# Minibinder edits at a strand-and-loop surface of bL21

The binder covers a patch of bacterial large ribosomal subunit protein bL21 made of β-strands and an adjoining loop. Hydrophobic side chains lie along the strands, with charged residues around them. The binder is a helical miniprotein of 94 residues.

Target sequence: MYAIIETGGKQYRVQEGDVLILEKLPAAENDTVVFDRVLAVKQGDDFRIGTPVVEGARVTGHVLGHGRSRKIIVFKYRPKVNYRRKRGHRQPFTRVKIDRIEA

Starting binder: NRKERKLRFLRKVLKEVRKVKREAKYYYKAGDEEARPSILEKIIKFIKKVWSGKAAEEQIKEVKEGLNTLEEAVKFLNKLEIIIEAMIEEVEEQ

Predicted complex (target, then binder):
Amino acid sequence: MYAIIETGGKQYRVQEGDVLILEKLPAAENDTVVFDRVLAVKQGDDFRIGTPVVEGARVTGHVLGHGRSRKIIVFKYRPKVNYRRKRGHRQPFTRVKIDRIEA
Amino acid sequence: NRKERKLRFLRKVLKEVRKVKREAKYYYKAGDEEARPSILEKIIKFIKKVWSGKAAEEQIKEVKEGLNTLEEAVKFLNKLEIIIEAMIEEVEEQ
């Protein structure tokens, strides 16, 4: 059984037990997260595609923790002067475990 | 051999879904909502190929009632594409 959910403008194919890496959420570790935009559900040979969402479907998970991605280093060259400019950039994220898919 | 036949079928459907999606996007960008019934007819044909029995009838009813614009039809085709890709992956892993 799996679902397609929409969150943060992105679509994710999820199964129970999956861990998602999402843009940081304002939630504490072990808080419940409900994904109410379920775009499609497949259960065995049966599947439903929403028009726009699958009514009555719900995906629930909980926060495992927060973090920041690895630094991204960007090098730039100029024709007259050979130099490098380093720029560190880390994106905050939240890890969510998918606990239940109800449809 | 059964696995290979199912993969050929699903890949053919995926190619056709992608073609209809491009067609629907073209009409949507052109503002030609009069093309929507033709696009819905093609979507209904996909449902009849991939769903079976009562599930197909229920999905067709939802499509007829819920896809009222070309934008909604394009979004449906996007979701259908993702589902068929997932079905191909499931068969490949068997």

All structures and binding effects here, however plausible, are computed rather than measured. Each mutant is made from and compared with the working design, the best binder up to that point. Edits always refer to binder residues.

## Helix 4 and its neighbours across the strands

Ala55Gln/Ile83Ser/Glu90Phe on the binder: predicted binding is far down against the working design. Ile83 normally nestles among target Tyr2, Ile4, Ala40 and Phe47, Glu90 pairs with target Lys42, and Ala55 has no lasting contact. The mutant cannot be placed reliably. Losing both hydrophobic bulk and a charge pair is a plausible cause.

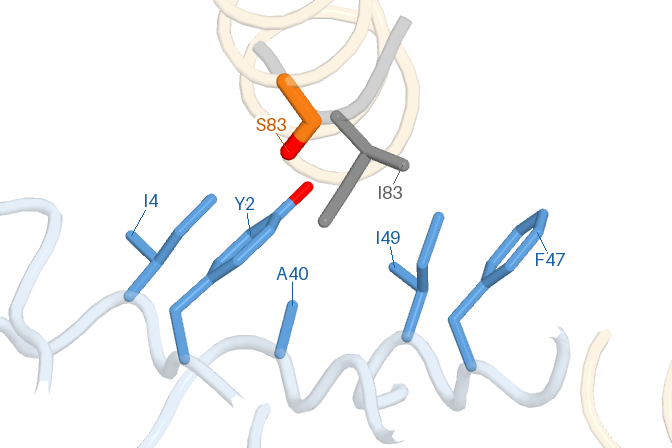
Ile83Ser overlaid on the earlier pose near target Tyr2, Ile4 and Phe47, with the old side chain gray, the new one orange and target residues blue. These views use one predicted model apiece and draw its polar contacts as dashes; a bond that most other predictions lack is treated as absent in the text.

Binding-wise, the Ala55Lys/Phe76Leu/Lys79Phe mutant is predicted to be severely impaired. Phe76 rests on target Ile49 and Thr51, while Lys79 hydrogen-bonds to the backbone of target Gly50 and Pro52. No dependable complex emerges, but leucine offers less surface at 76, and a phenylalanine side chain cannot make the bonds at 79.

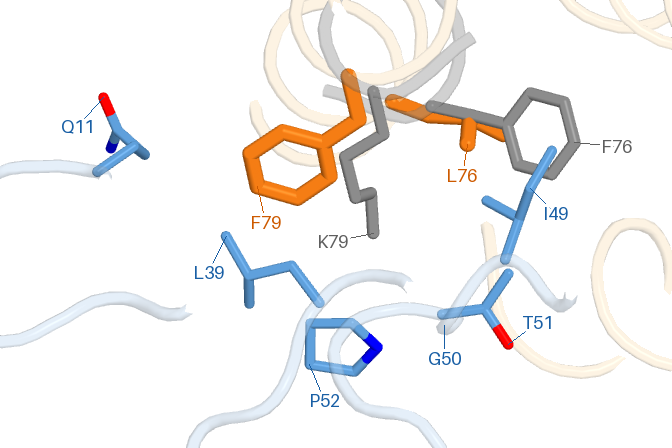
Lys79Phe and Phe76Leu beside target Leu39 and Ile49 through Pro52.

For this binder, Phe76Gln/Met87Gln is expected to hinder binding greatly. Polar amides replace the ring over target Ile49 and Thr51 and the methionine against target Lys42 and Phe47. The mutant's placement is uncertain, so poorer hydrophobic coverage is only an inference.

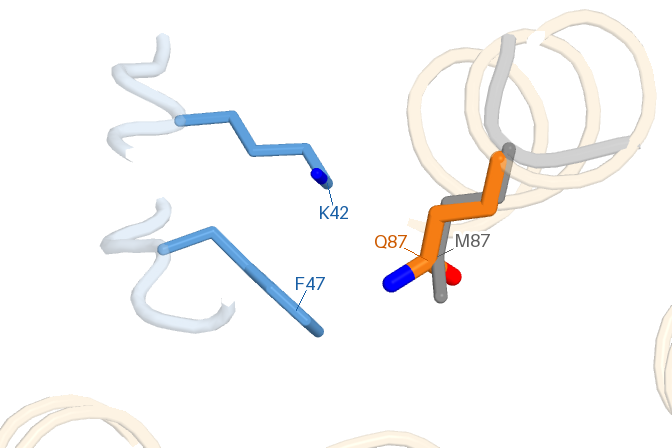
Met87Gln overlaid on the earlier pose, with target Lys42 and Phe47.

In the model, Trp51Met/Lys79Phe/Ile83Ser renders the binder far less sticky toward the target. Trp51, in a binder loop, lies against target Phe47 and Ile49 and bonds to the Phe47 backbone. The edits remove hydrogen-bond donors at 51 and 79 and shrink the side chain at 83. No convincing pose results, and their effects cannot be separated.

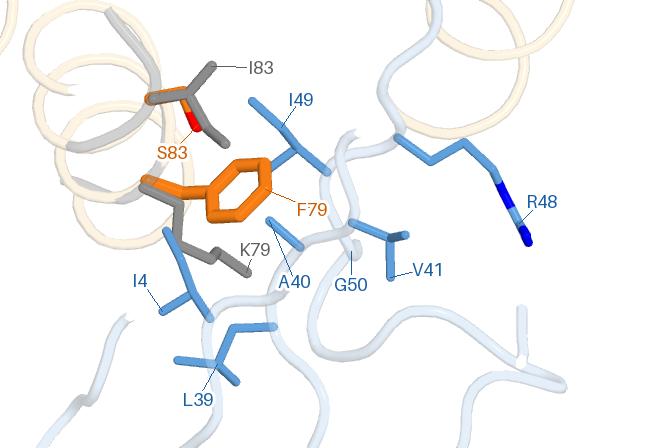
Lys79Phe and Ile83Ser overlaid on the earlier pose, near target Leu39, Ala40 and Ile49.

After Gln59Tyr/Ile83Glu/Glu89Val, the binder is predicted to bind much more loosely. In the working design, Gln59 bonds to the backbone of target Ile49 and Glu89 pairs with target Arg13. Both side chains are replaced, and a carboxylate enters the hydrophobic site at 83. Any of these could explain the lack of a settled pose.

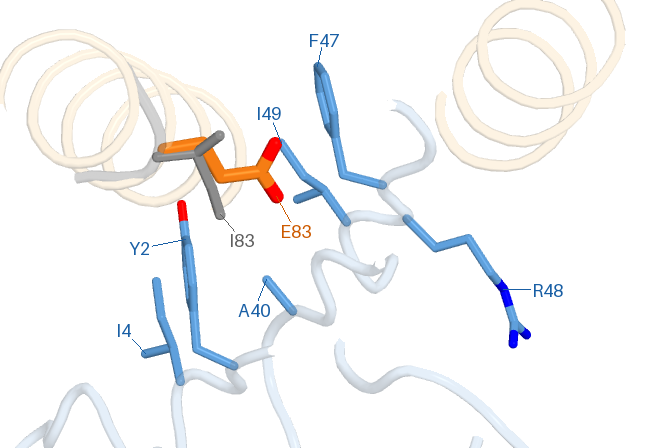
Ile83Glu overlaid on the earlier pose, among target Ile4, Ala40 and Phe47.

Introduce Val63Leu/Glu89Val and what you get is a steep decline in predicted binding. Val63 only grazes target Thr51, whereas Glu89 forms a salt bridge with target Arg13 that valine cannot keep. The larger leucine might also crowd its neighbours, though there is no trustworthy structure to show it.

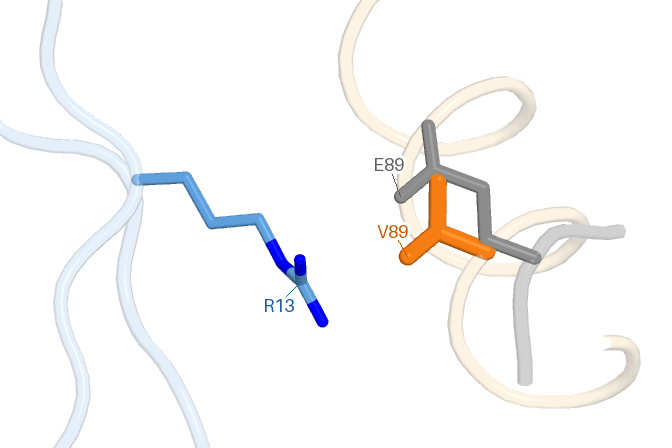
Glu89Val beside target Arg13.

## The strand carrying Phe47 and Ile49

Gln59Ile on the binder: computed binding is sharply down against the working design, which is still the starting sequence. From helix 3, Gln59 both touches target Ile49 and hydrogen-bonds to its backbone. Isoleucine has no polar group to offer, and the mutant finds no clear pose. This lone edit suggests that the strand needs a polar partner here.

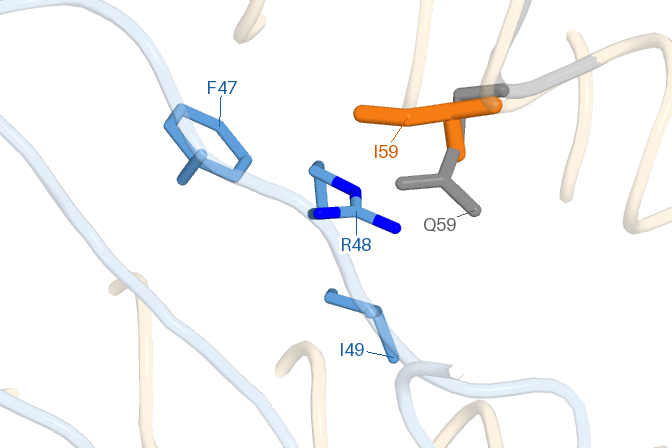
Gln59Ile overlaid on the earlier pose, along target Phe47, Arg48 and Ile49.

In predicted binding, the Trp51Leu/Ile82Leu mutant is greatly improved, and it becomes the working design. Leu51 gives up tryptophan's backbone bond and its contact with target Ile49, lying against target Asp46 and Phe47. Leu82 touches target Ile4 as isoleucine does. Elsewhere, binder Lys6 pairs with target Asp45, Leu80 reaches target Phe47, and Ile83 trades target Tyr2 for Lys42. The binder may seat better overall, but neither edit can take sole credit.

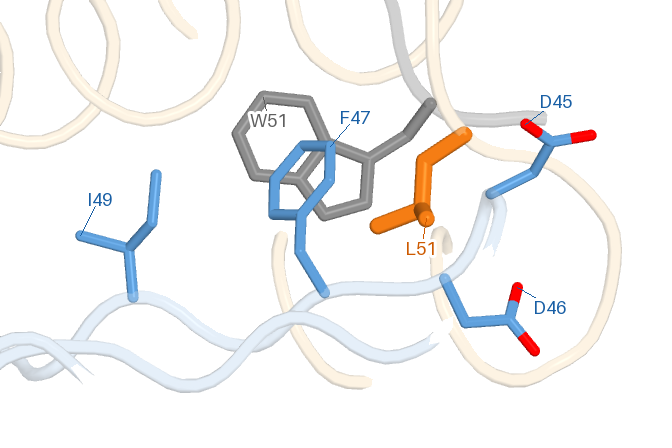
Trp51Leu beside target Asp45, Asp46, Phe47 and Ile49.

## The target loop from Gly50 to Pro52

For this binder, Lys79Asn helps predicted binding and is carried forward. Asparagine keeps the backbone bonds to target Gly50 and Pro52 and the contact with Leu39, while letting go of Ile49. Binder Lys75 now meets target Pro52 and Leu82 meets target Gln11, while the preceding shifts at binder Lys6, Leu80 and Ile83 reverse. A short, neutral amide may satisfy the loop at less cost than a flexible, charged lysine.

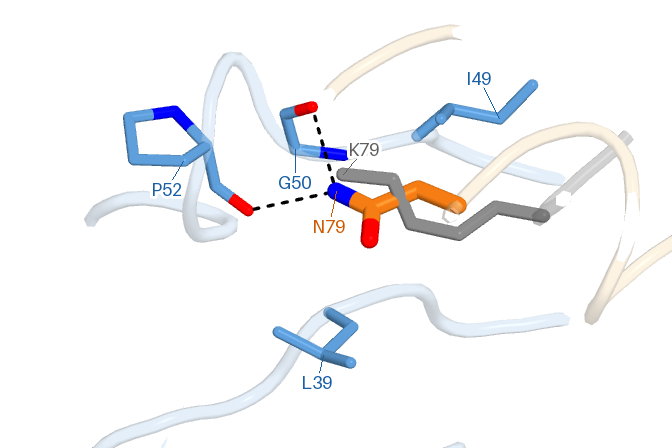
Lys79Asn with target Leu39, Ile49, Gly50 and Pro52.

As modelled, Glu58Asp/Leu67Thr leaves the binder about as sticky toward the target as before. Neither acid at 58 makes a lasting contact. Thr67 loses leucine's touch on target Thr51, and binder Lys75 leaves target Pro52, so these contacts appear dispensable. The edits are not kept.

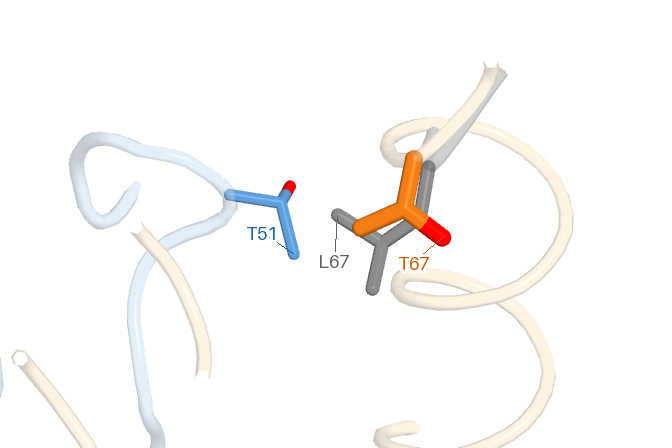
Leu67Thr beside target Thr51.

After Asn79His, the binder is expected to bind more loosely. Histidine still touches target Leu39 but loses the backbone bonds to Gly50 and Pro52. Its ring presumably cannot place a donor where the amide does, and new contacts elsewhere, such as binder Leu80 on target Phe47, do not compensate.

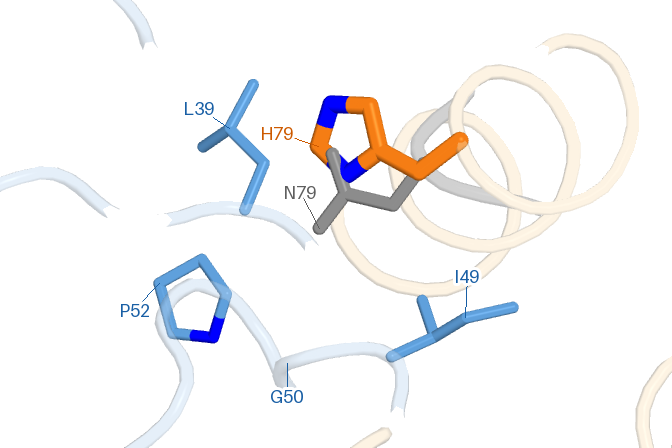
Asn79His with target Leu39, Gly50 and Pro52.

## The hydrophobic patch around Phe47 and its borders

Introduce Val50Leu and what you get is essentially no shift in predicted binding. Either side chain rests on target Phe47 from helix 2, and binder Asn79 picks up a contact with target Ile49. The extra carbon seems to add little, and the working design stands.

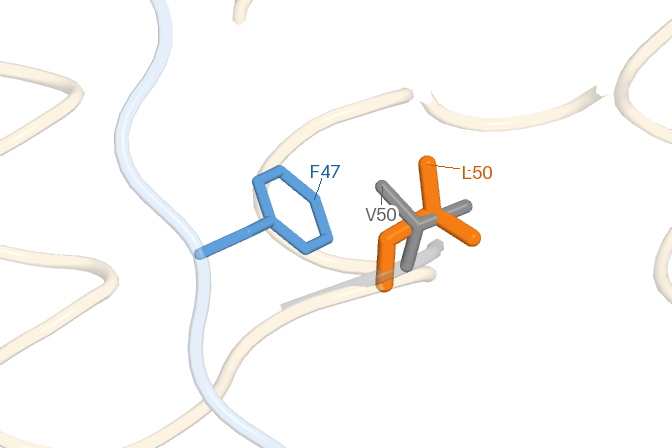
Val50Leu against target Phe47.

Val50Leu/Gly66Lys/Ile83Met on the binder: predicted binding is up against the working design, and all three edits are kept. Leu50 stays on target Phe47. Where Gly66 hardly reaches target Thr51, Lys66 lies against it and forms a salt bridge with target Glu55. Met83 retains isoleucine's contacts with target Tyr2, Ile4, Ala40, Phe47 and Ile49 and extends to Val41 and Lys42. Since Val50Leu alone is neutral, the gain probably comes from the new charge pair, the longer reach of methionine, or both.

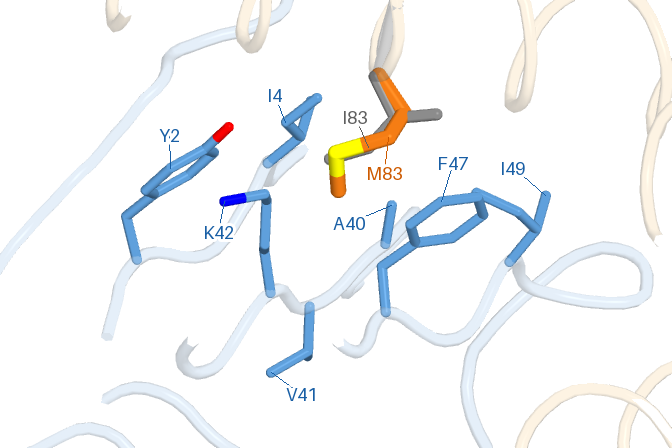
Ile83Met among target Tyr2, Ile4, Ala40, Val41, Lys42, Phe47 and Ile49.

Binding-wise, the Leu50Ala mutant is predicted to be about unchanged. Even alanine reaches target Phe47, while binder Asn79 and Glu90 gain contacts with target Leu39 and Tyr2, respectively. Size seems to matter little among the nonpolar residues tried at 50, and leucine stays.

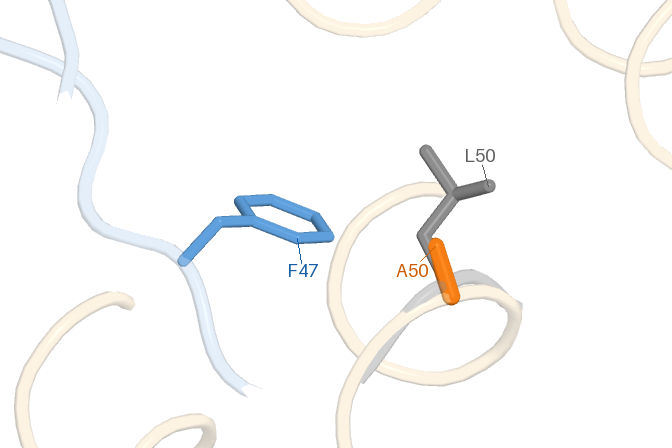
Leu50Ala against target Phe47.

For this binder, Asn79Leu hinders computed binding. Leucine leans on target Leu39 and Ile49 but cannot bond to the Gly50 and Pro52 backbone. Nearby contacts shift too, with binder Met83 losing target Val41. As with histidine, the result suggests that nonpolar contact is a poor substitute for these hydrogen bonds.

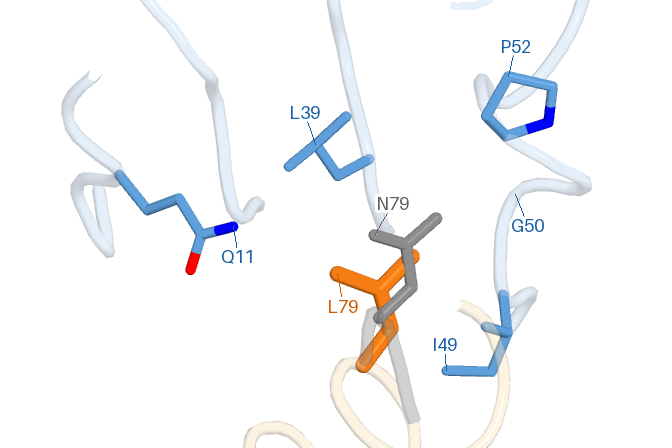
Asn79Leu with target Leu39, Ile49, Gly50 and Pro52.

In the model, Met83Asp makes the binder far less sticky toward the target. Methionine spans the hydrophobic patch from target Tyr2 and Ile4 to Phe47 and Ile49. The mutant has no reliable pose, but aspartate would probably leave space unfilled and bury a charge. This fits the earlier mutants that include serine or glutamate here.

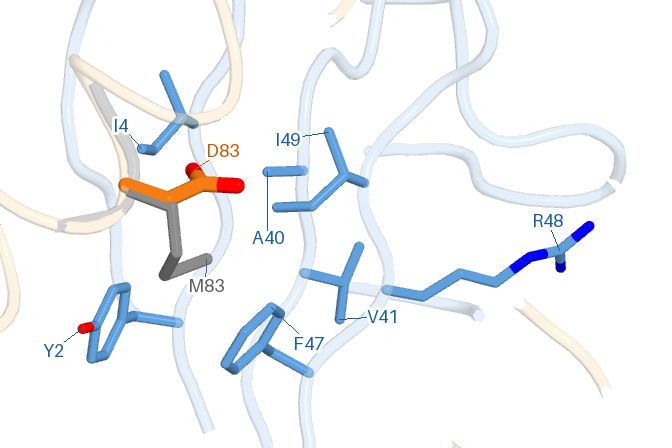
Met83Asp overlaid on the earlier pose, among target Tyr2, Ile4, Phe47 and Ile49.

## Contacts from Asp46 to Ile49 and at Arg13

After Leu51Met, the binder is expected to bind much as before. Methionine keeps the contact with target Phe47, but both it and binder Ala55 fall out of touch with target Asp46, while binder Asn79 gains target Leu39. Contact with Asp46 appears to count for little, and Leu51 stays.

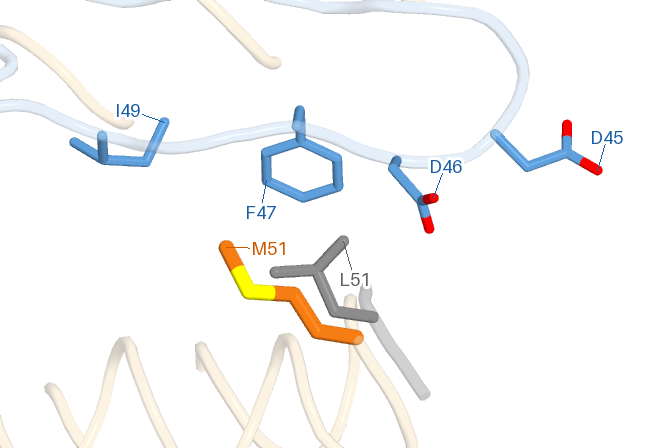
Leu51Met beside target Asp46 and Phe47.

Introduce Leu67Tyr/Leu80Arg/Glu93Asp and the result is a large decline in predicted binding. Leu67 touches target Thr51, Leu80 covers target Ile49, and Glu93 pairs with target Arg13. A charged arginine against Ile49 is a reasonable suspect. With no secure placement, however, the bulkier tyrosine and shorter acid remain possible causes.

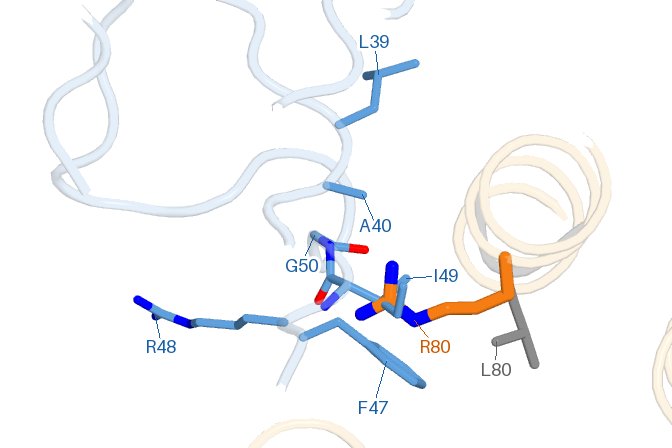
Leu80Arg overlaid on the earlier pose, near target Leu39, Phe47 and Ile49.

Leu51Lys/Ala55Gly/Lys75Thr on the binder: predicted binding is roughly flat against the working design. Lys51 still lies on target Phe47, adding a bond to its backbone and a salt bridge with target Asp46. Gly55 loses alanine's contact with Asp46, Thr75 stays on target Pro52, and binder Glu62 loses its salt bridge with target Arg48. Gains and losses may cancel, and the edits are not kept.

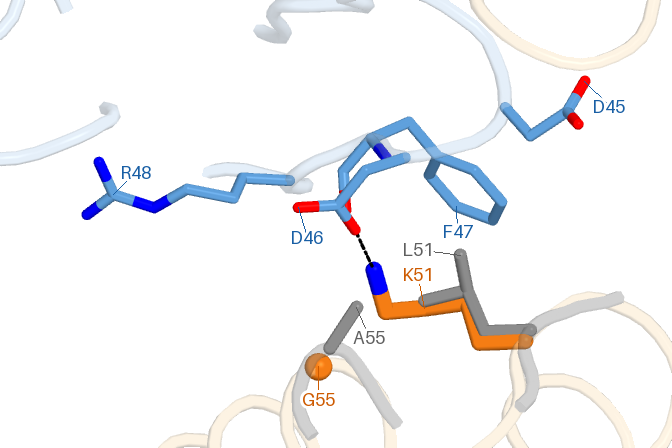
Leu51Lys and Ala55Gly along target Asp45 through Arg48.

## The whole interface

The best design carries Val50Leu/Trp51Leu/Gly66Lys/Lys79Asn/Ile82Leu/Ile83Met. It is predicted to bind far better than the starting binder, and its interface is modelled with confidence.

Final binder: NRKERKLRFLRKVLKEVRKVKREAKYYYKAGDEEARPSILEKIIKFIKKLLSGKAAEEQIKEVKEKLNTLEEAVKFLNNLELMIEAMIEEVEEQ

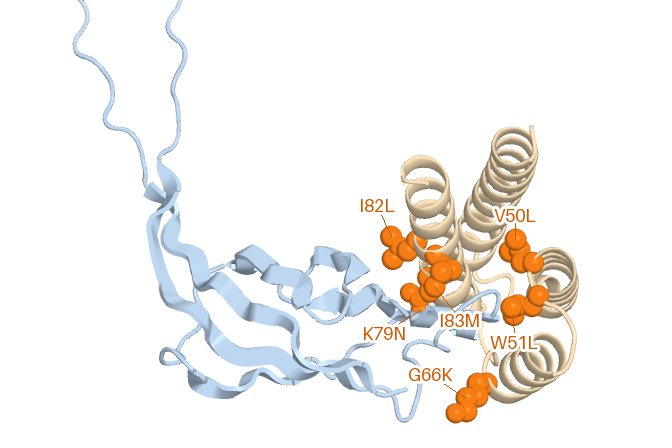
The final complex, with the target pale blue, the binder pale orange and side chains that differ from the start as orange spheres.

The predictions favor a hydrophobic face on binder helix 4. At its centre, position 83 suits methionine or isoleucine, which reach target Ile4, Ala40 and Phe47. Binder Phe76, Leu80, Leu82 and Met87 extend this face, although each is edited only alongside other positions.

Beside that face, the predictions favor polar side chains that bond to the target backbone: glutamine at binder 59 for target Ile49, and asparagine at binder 79 for target Gly50 and Pro52. Around the rim, the best design pairs Lys66 with target Glu55, Glu90 with target Lys42, and Glu89 and Glu93 with target Arg13, though no mutant isolates any of these pairs.

Binder position 50 tolerates alanine, valine or leucine, and position 51 accepts leucine, methionine or, with accompanying edits, lysine. The changes to avoid, by these predictions, are acidic or small polar residues at 83, side chains at 59 or 79 that give up the backbone bonds, and combinations that make the hydrophobic face polar or strip the acids from helix 4.